# Mutating a minibinder against a Croceibacterium phosphatase-like domain

The target was a beta-lactamase hydrolase-like protein from Croceibacterium containing a phosphatase-like domain, and the sequence may cover just one domain. The binding site combined loops with neighbouring helices.

Target sequence: MSKLVEVETGFAVSPQLEPGDLDQAAAQGYRLIVNNRPDDEESGQPDGASLADQAKRLGLDWVDIPVTHAGFSASQVERLTAALGQADGPVLAYCRSGTRSTMLWALAQARAGRHPAELQDRASAAGYDLAGLRPLLDQQYAAAAAR

Starting binder, 94 residues: GKLEEVNGGAISMYDGPDQLVIILKPSAKEEIWMVFQLKKPKESEEALKEIREKFNKLKEELKKNPKISEEEVKKKINELIDYIQKNGKDYYLD

Predicted complex (target, then binder):
């Protein structure tokens, strides 16, 4: 069953994906999987390379942008932005719960010039509370406006 | 908090009711954002107290030494990054 949640048209997030979830994502028309979860965070966690191999066999593109529990970097934002710009269809990102994937998306979109209030509202509707991230979203948004 | 710039590096902290956010720039090309959930009980506060203290000690040290080299600023900020990554895990994001 689907455990993914659309944050907006073309971008969804999910808790940890299992092999069967990749079949469902392909059937639902997803084109790119973004893996935000480092290997070995939890006992029994599916190996990212094994999931990537299966995704490729299903015709899905795959990118690894590991984000630890501690936070984010500007280079992760740049990599996500590039991946989203090159995707030829809907994107599904995952980590342990979807929280890091949603936060990284919001940081990338704020840096691209989208307003933090909109990003926070979309994340909240998808079930992810970004209130504490708002100062960082504001900073990224302000930097984009200055360009 | 506003980003405090010192000789090619910068640091900032937002200490909110639900999340602690620490921004660390070891150099002009590197920026790390540490985000912690503050929904844990008071026993969990000891690690965050230490992180806040080390942040503030670094901030004061950088202000007192305006001639500090860019290399030493980068080193000190990276040391704080390493400390936070090791000792903040009870508050890490899911």
């Amino acid at each position: 069953m689907s455990k993914l949640v659309e944050v907006e048209t073309g971008f969804a997030v999910s808790p940890q994906l299992e092999p069967g979830d990749l079949d469902q994502a392909a059937a639902q028309g997803y084109r790119l999987i973004v893996n935000n979860r480092p290997d070995d965070e939890e006992s029994g966690q599916p190996d990212g390379a094994s999931l990537a191999d299966q995704a490729k066999r299903l015709g899905l593109d795959w990118v690894d942008i590991p984000v630890t529990h501690a936070g984010f970097s500007a280079s992760q934002v740049e990599r996500l932005t590039a991946a989203l710009g090159q995707a030829d269809g809907p994107v599904l990102a995952y980590c342990r719960s979807g929280t890091r994937s949603t936060m990284l998306w919001a940081l990338a979109q704020a840096r691209a010039g989208r307003h933090p209030a909109e990003l926070q509202d979309r994340a909240s509707a998808a079930g992810y509370d970004l209130a504490g991230l708002r100062p960082l979203l504001d900073q990224q948004y302000a930097a984009a406006a200055a360009r | 908090g506003k980003l405090e710039e010192v000789n090619g590096g910068a640091i900032s902290m937002y200490d909110g009711p639900d999340q602690l956010v620490i921004i660390l720039k070891p150099s002009a090309k590197e920026e790390i954002w540490m985000v912690f959930q503050l929904k844990k009980p008071k026993e969990s506060e000891e690690a965050l107290k230490e992180i806040r203290e080390k942040f503030n000690k670094l901030k004061e040290e950088l202000k007192k030494n305006p001639k500090i080299s860019e290399e030493e600023v980068k080193k000190k900020i990276n040391e704080l990054i390493d400390y936070i990554q090791k000792n903040g895990k009870d508050y890490y994001l899911d």

The site took in the target's T68 to S73 loop, the stretch around R96 to M103, and the mostly helical run from D129 to Q140. Every structure and outcome here was computed, and none was checked experimentally.

## Round 1: M13L and M34H

The binder's M went to L at position 13, and M to H at position 34. Judged against the starting design, its predicted hold was firmer, and both mutations were kept.

On strand 4, M34 had rested against target A70, whereas H34 hydrogen-bonded to that residue's backbone. Position 13, on strand 2, had no lasting contact either way. The new bond was a plausible cause, though neither mutation was tested alone.

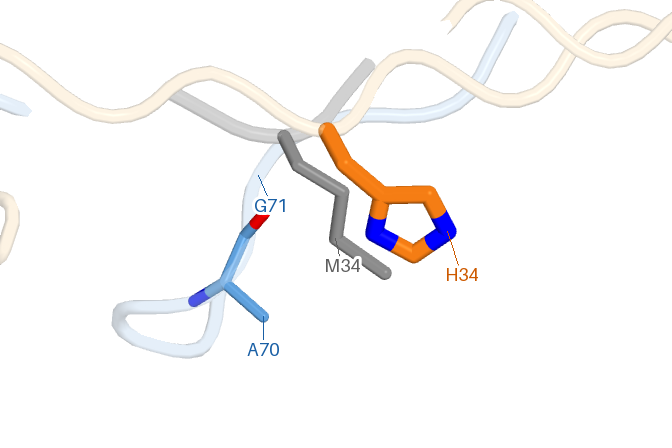
M34H beside target A70 and G71, with the old side chain gray, the new one orange and target residues blue. Dashes in these pictures mark polar contacts in a single prediction; some don't hold up in repeat predictions, and the text doesn't count them.

## Round 2: K29R and E31I

Two binder loop residues changed, K to R at position 29 and E to I at position 31. Set against the best design so far, predicted binding was far inferior, so the pair was dropped.

E31 had made a backbone-to-backbone hydrogen bond with target A74 and another bond to Q140, while K29 had no regular partner. Isoleucine's side chain cannot hydrogen-bond, but the variant could not be placed reliably, leaving the cause open.

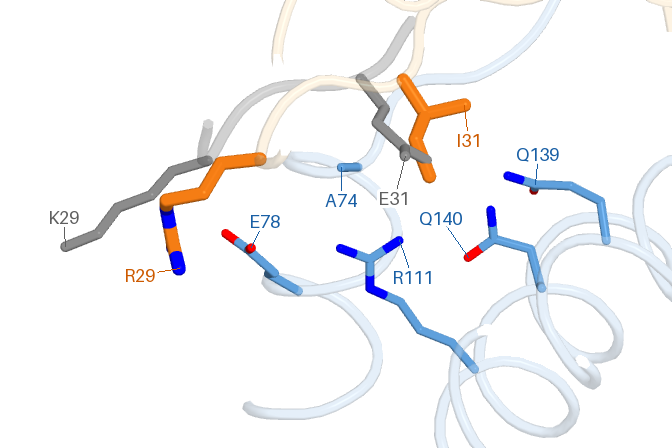
E31I and K29R laid onto the earlier design's pose, near target A74, R111 and Q140.

## Round 3: E31M and D94E

This round changed E to M at position 31 and D to E at position 94, the binder's C-terminus. Honestly, the prediction looked like a wash, and the round 1 design stayed.

The pose moved, and M31 only grazed target F72. E94 gave up D94's salt bridge to target R96 but hydrogen-bonded to S97 and T99. Apparently E31's bonds were dispensable, or the new contacts made up for them.

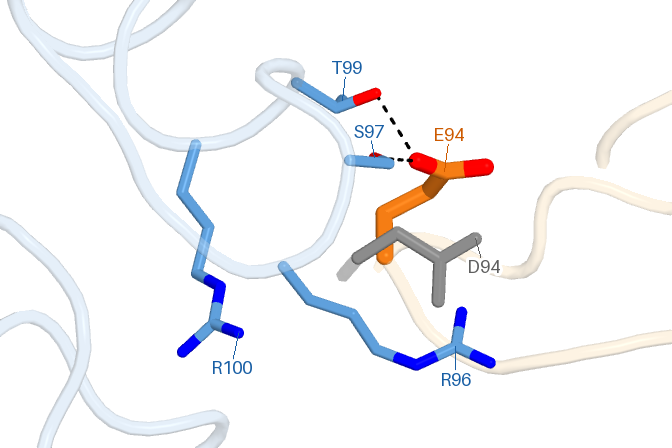
D94E with target R96, S97, T99 and R100.

## Round 4: Q19L and L93W

Next came Q to L at position 19 and L to W at position 93. The modelled hold was far looser than that of the best design so far.

Q19, on strand 3, had bonded to the backbone of target A131 and G132. L93, in the binder's tail, had nestled among target H69, F72, R100 and M103. No dependable pose emerged; tryptophan may have been too bulky there, and leucine could not replace glutamine's polar contacts.

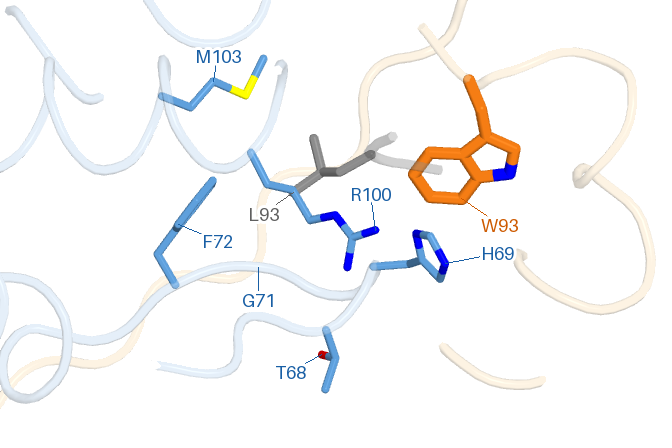
L93W laid onto the earlier design's pose, among target H69, F72, R100 and M103.

## Round 5: D18V and F36S

The mutations were D to V at position 18 and F to S at position 36. Computed binding proved far inferior to the round 1 design's.

Loop residue D18 had only brushed target G132, and F36 on strand 4 had only brushed target A70. Such light contacts did not explain why the variant lacked a reliable pose. Losing the aromatic ring might have unsettled the binder's own fold.

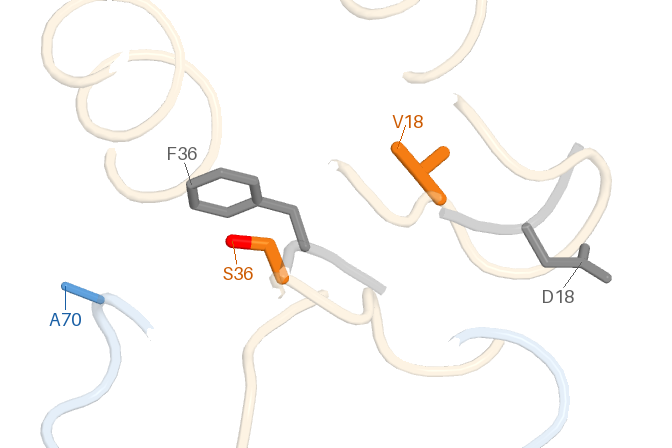
F36S and D18V, with target A70.

## Round 6: Y14T and H34I

Here Y went to T at position 14, and H to I at position 34. Frankly, the prediction looked like a big step backward.

Y14, on strand 2, had lain against target P135, and H34 had bonded to target A70. The variant had no convincing placement. Threonine's shorter reach or isoleucine's lack of a polar group could have been responsible.

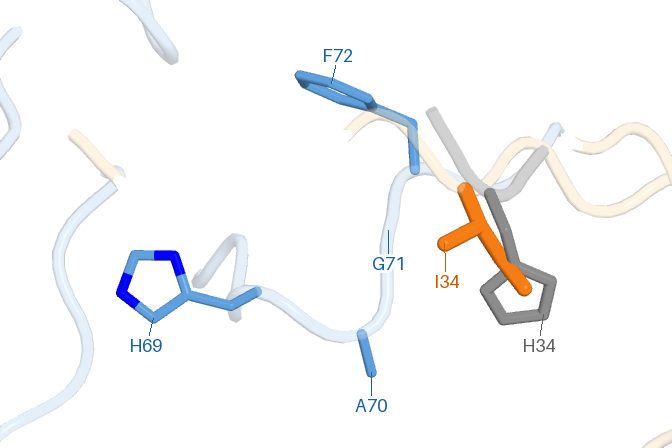
H34I beside target H69, A70, G71 and F72.

## Round 7: Y14W and E31Y

This variant carried Y to W at position 14 and E to Y at position 31. Compared with the best design so far, its expected hold was looser.

The pose was too uncertain to show what replaced Y14's contact with target P135, or E31's bonds to target A74 and Q140. Both side chains grew, so crowding was one possibility.

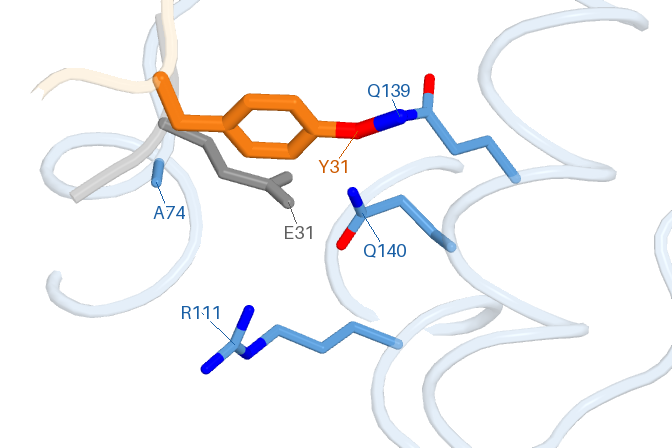
E31Y near target A74, R111, Q139 and Q140.

## Round 8: D18R and L93A

The binder's D became R at position 18, and L became A at position 93. Set against the round 1 design, predicted binding was much poorer.

No trustworthy pose was found. Alanine probably left a gap where leucine had met target F72 and M103, and together with round 4 this suggested a size preference. The charge reversal at position 18, near target G132, could also have contributed.

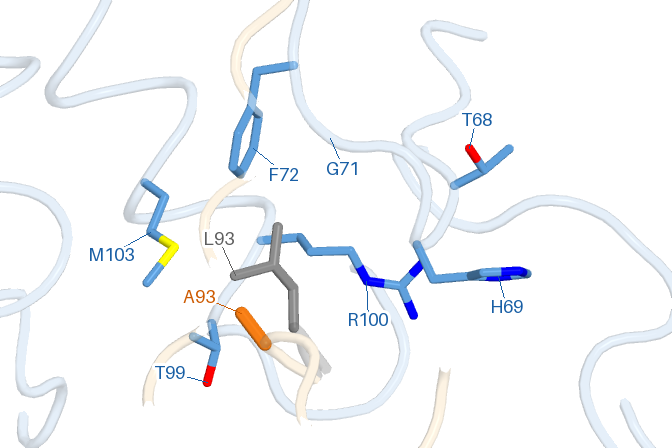
L93A among target H69, F72, R100 and M103.

## Round 9: H34Y and Q37N

Strand 4 took both mutations, H to Y at position 34 and Q to N at position 37. In the prediction, this looked like a step backward.

Y34 leaned on target A70 without histidine's hydrogen bond. Q37 had reached target M103 and G132, but N37, one methylene shorter, only skimmed G132. Binder Q19 also lost its bond to target A131. Any of these losses could have mattered.

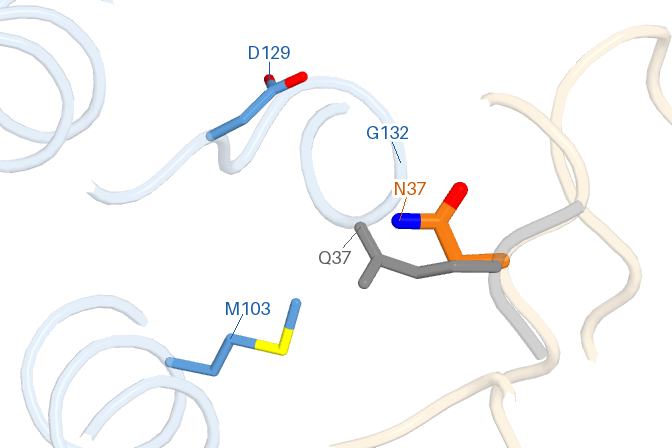
Q37N with target M103, D129 and G132.

## Round 10: D18N and V35F

This round tried D to N at position 18 and V to F at position 35. Judged against the best design so far, the computed hold was far looser.

V35, on strand 4, had paired its backbone with target A70 and touched L133. A phenyl ring may not have fitted so close in. However, the pose was unresolved, and every variant that replaced D18 had also fared badly.

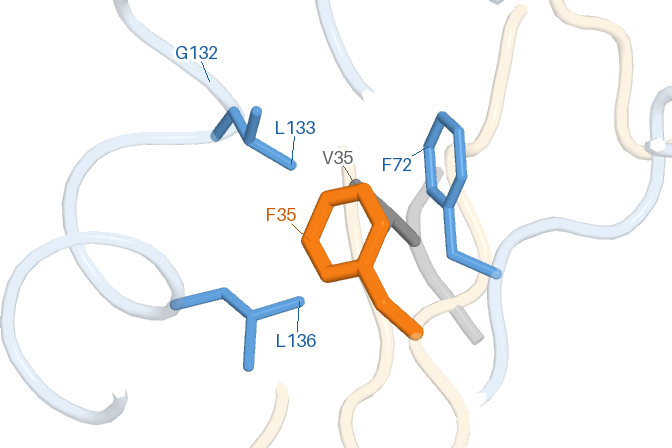
V35F near target F72, G132, L133 and L136.

## Round 11: Q19T and I32R

Q changed to T at position 19, and I to R at position 32. Predicted binding was far superior to the round 1 design's, and both mutations were carried forward.

Loop residue I32 had hardly met target F72 and S73. R32 lay against A70 and hydrogen-bonded to G71's backbone, a good use of arginine's long, donor-rich side chain. T19 lost glutamine's contacts, but the pose shifted: binder Y14 moved from target P135 to A131 and G132, and binder V21 reached G132. The gain could have come from the new bond, the repositioning or both.

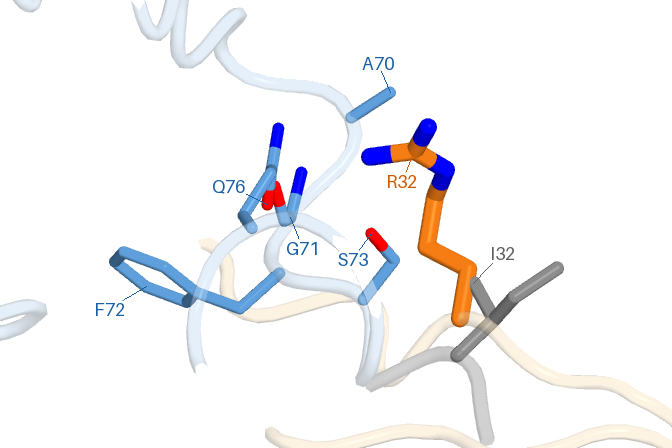
I32R beside target A70, G71, F72 and S73.

## Round 12: S12D and I23N

Strands 2 and 3 received S to D at position 12 and I to N at position 23. Honestly, the modelled result looked like a major step backward from round 11.

S12 had grazed target P135, and I23 had lightly touched G132, L133, P135 and L136. Both replacements hydrogen-bonded to target Q139, while binder Y14 slid back to P135 and V21 left G132. The added bonds seemingly did not repay the lost packing.

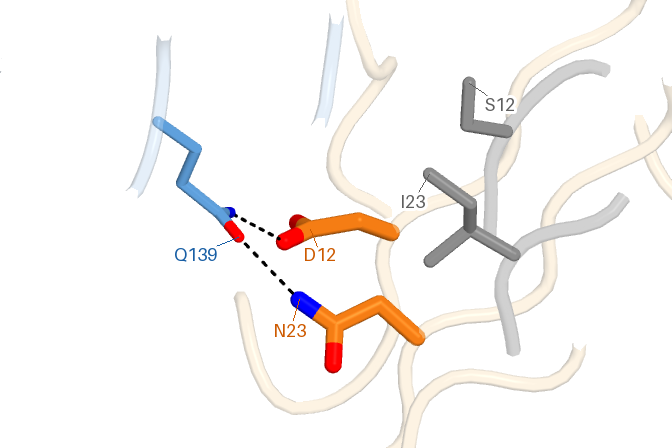
I23N and S12D near target Q139, with the old binder laid onto the new pose.

## Round 13: I23E and E31Q

The mutations were I to E at position 23 and E to Q at position 31. The predicted hold was far looser than that of the best design so far.

E23 bonded to target Q139, and Q31 traded contact with target S73 for a backbone bond to A74. Binder Y14 and V21 again left G132. A charge beside that nonpolar helix surface was a likely liability.

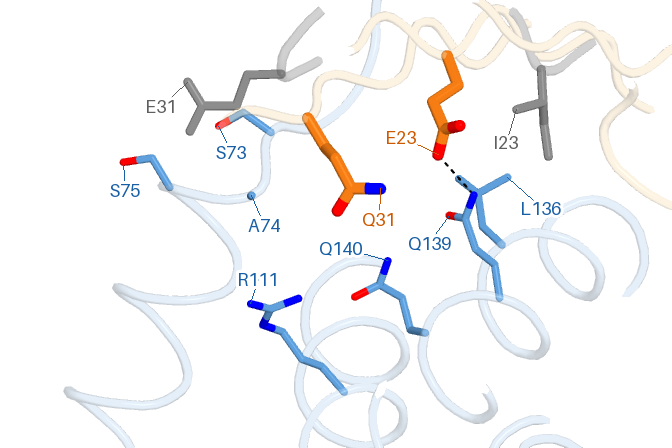
E31Q and I23E with target S73, A74, L136 and Q139.

## Round 14: I23R and D94F

Here I went to R at position 23, and D to F at position 94. Set against the round 11 design, computed binding was far inferior.

D94 had hydrogen-bonded to target S97 and formed a salt bridge with R100. F94 instead settled against H69, F72, R100 and M103. R23 engaged target Q139, and binder Y14 and V21 shifted as before. That recurring shift pointed to position 23, although losing the aspartate probably hurt too.

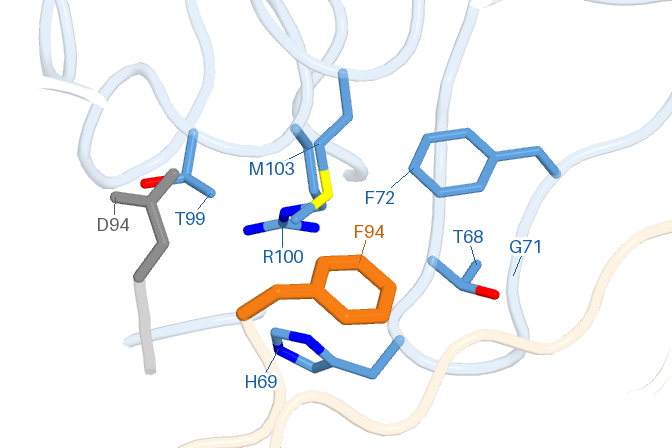
D94F among target H69, F72, R100 and M103, with the old binder laid onto the new pose.

## Round 15: R32P and V35Q

This variant had R to P at position 32 and V to Q at position 35. As predicted by the model, it looked like a long step backward.

P32 touched target S73 but lost arginine's contacts with A70 and G71. Q35 gained a backbone bond to A70, yet put a polar amide against hydrophobic F72 and L133. Either change could have accounted for the decline.

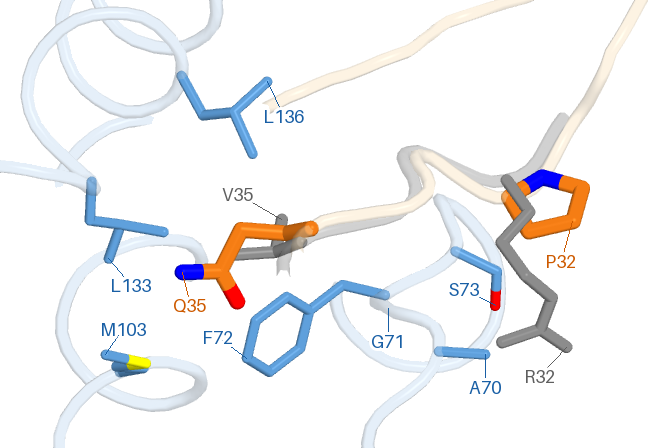
V35Q and R32P with target A70, G71, F72 and L133.

## Round 16: T19K and P41T

T became K at position 19, and P became T at position 41. Judged against the best design so far, the predicted hold was firmer, and both were kept.

Where T19 had no steady partner, the longer, positive K19 formed a salt bridge with target D129 and hydrogen-bonded to its backbone. Loop position 41 made no lasting contact either way, so lysine was the likelier contributor, though it was not tested alone.

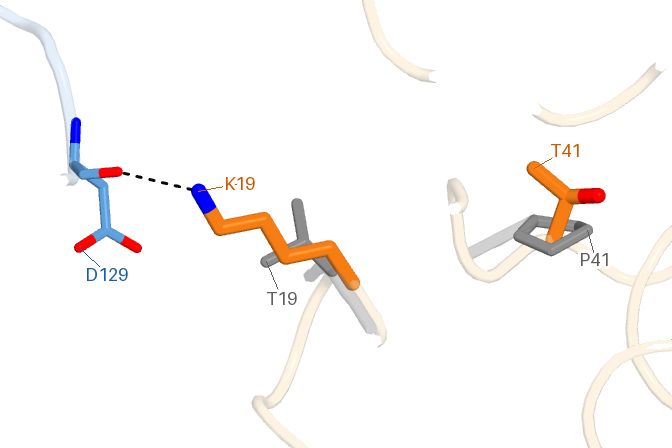
T19K and P41T, with target D129.

## What the predictions favored

The best design overall came from round 16, with predicted binding far better than at the start. It carried M13L, Q19K, I32R, M34H and P41T.

Final sequence: GKLEEVNGGAISLYDGPDKLVIILKPSAKEERWHVFQLKKTKESEEALKEIREKFNKLKEELKKNPKISEEEVKKKINELIDYIQKNGKDYYLD

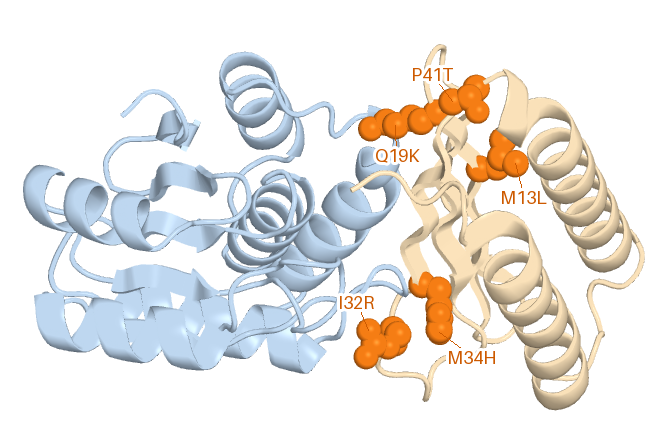
The whole final complex, with the target pale blue, the binder pale orange and side chains that differ from the start as orange spheres.

Because mutations came in pairs, these preferences were inferred. Along the target's A70 to F72 backbone, the predictions favored hydrogen-bond partners: binder R32, H34 and the backbone of W33. They favored modest hydrophobic side chains at binder positions 23, 35 and probably 93, with Y14 and V21 against target G132, and Q37 long enough to reach target M103. Complementary charges completed the interface, binder K19 with target D129 and binder D94 with target R100.

The predictions disfavored variants with polar or charged residues at position 23, bulky or polar ones at 35, large size changes at 93, proline at 32 or phenylalanine at 94. New hydrogen bonds to target Q139 did not rescue designs that lost the Y14 and V21 packing on G132.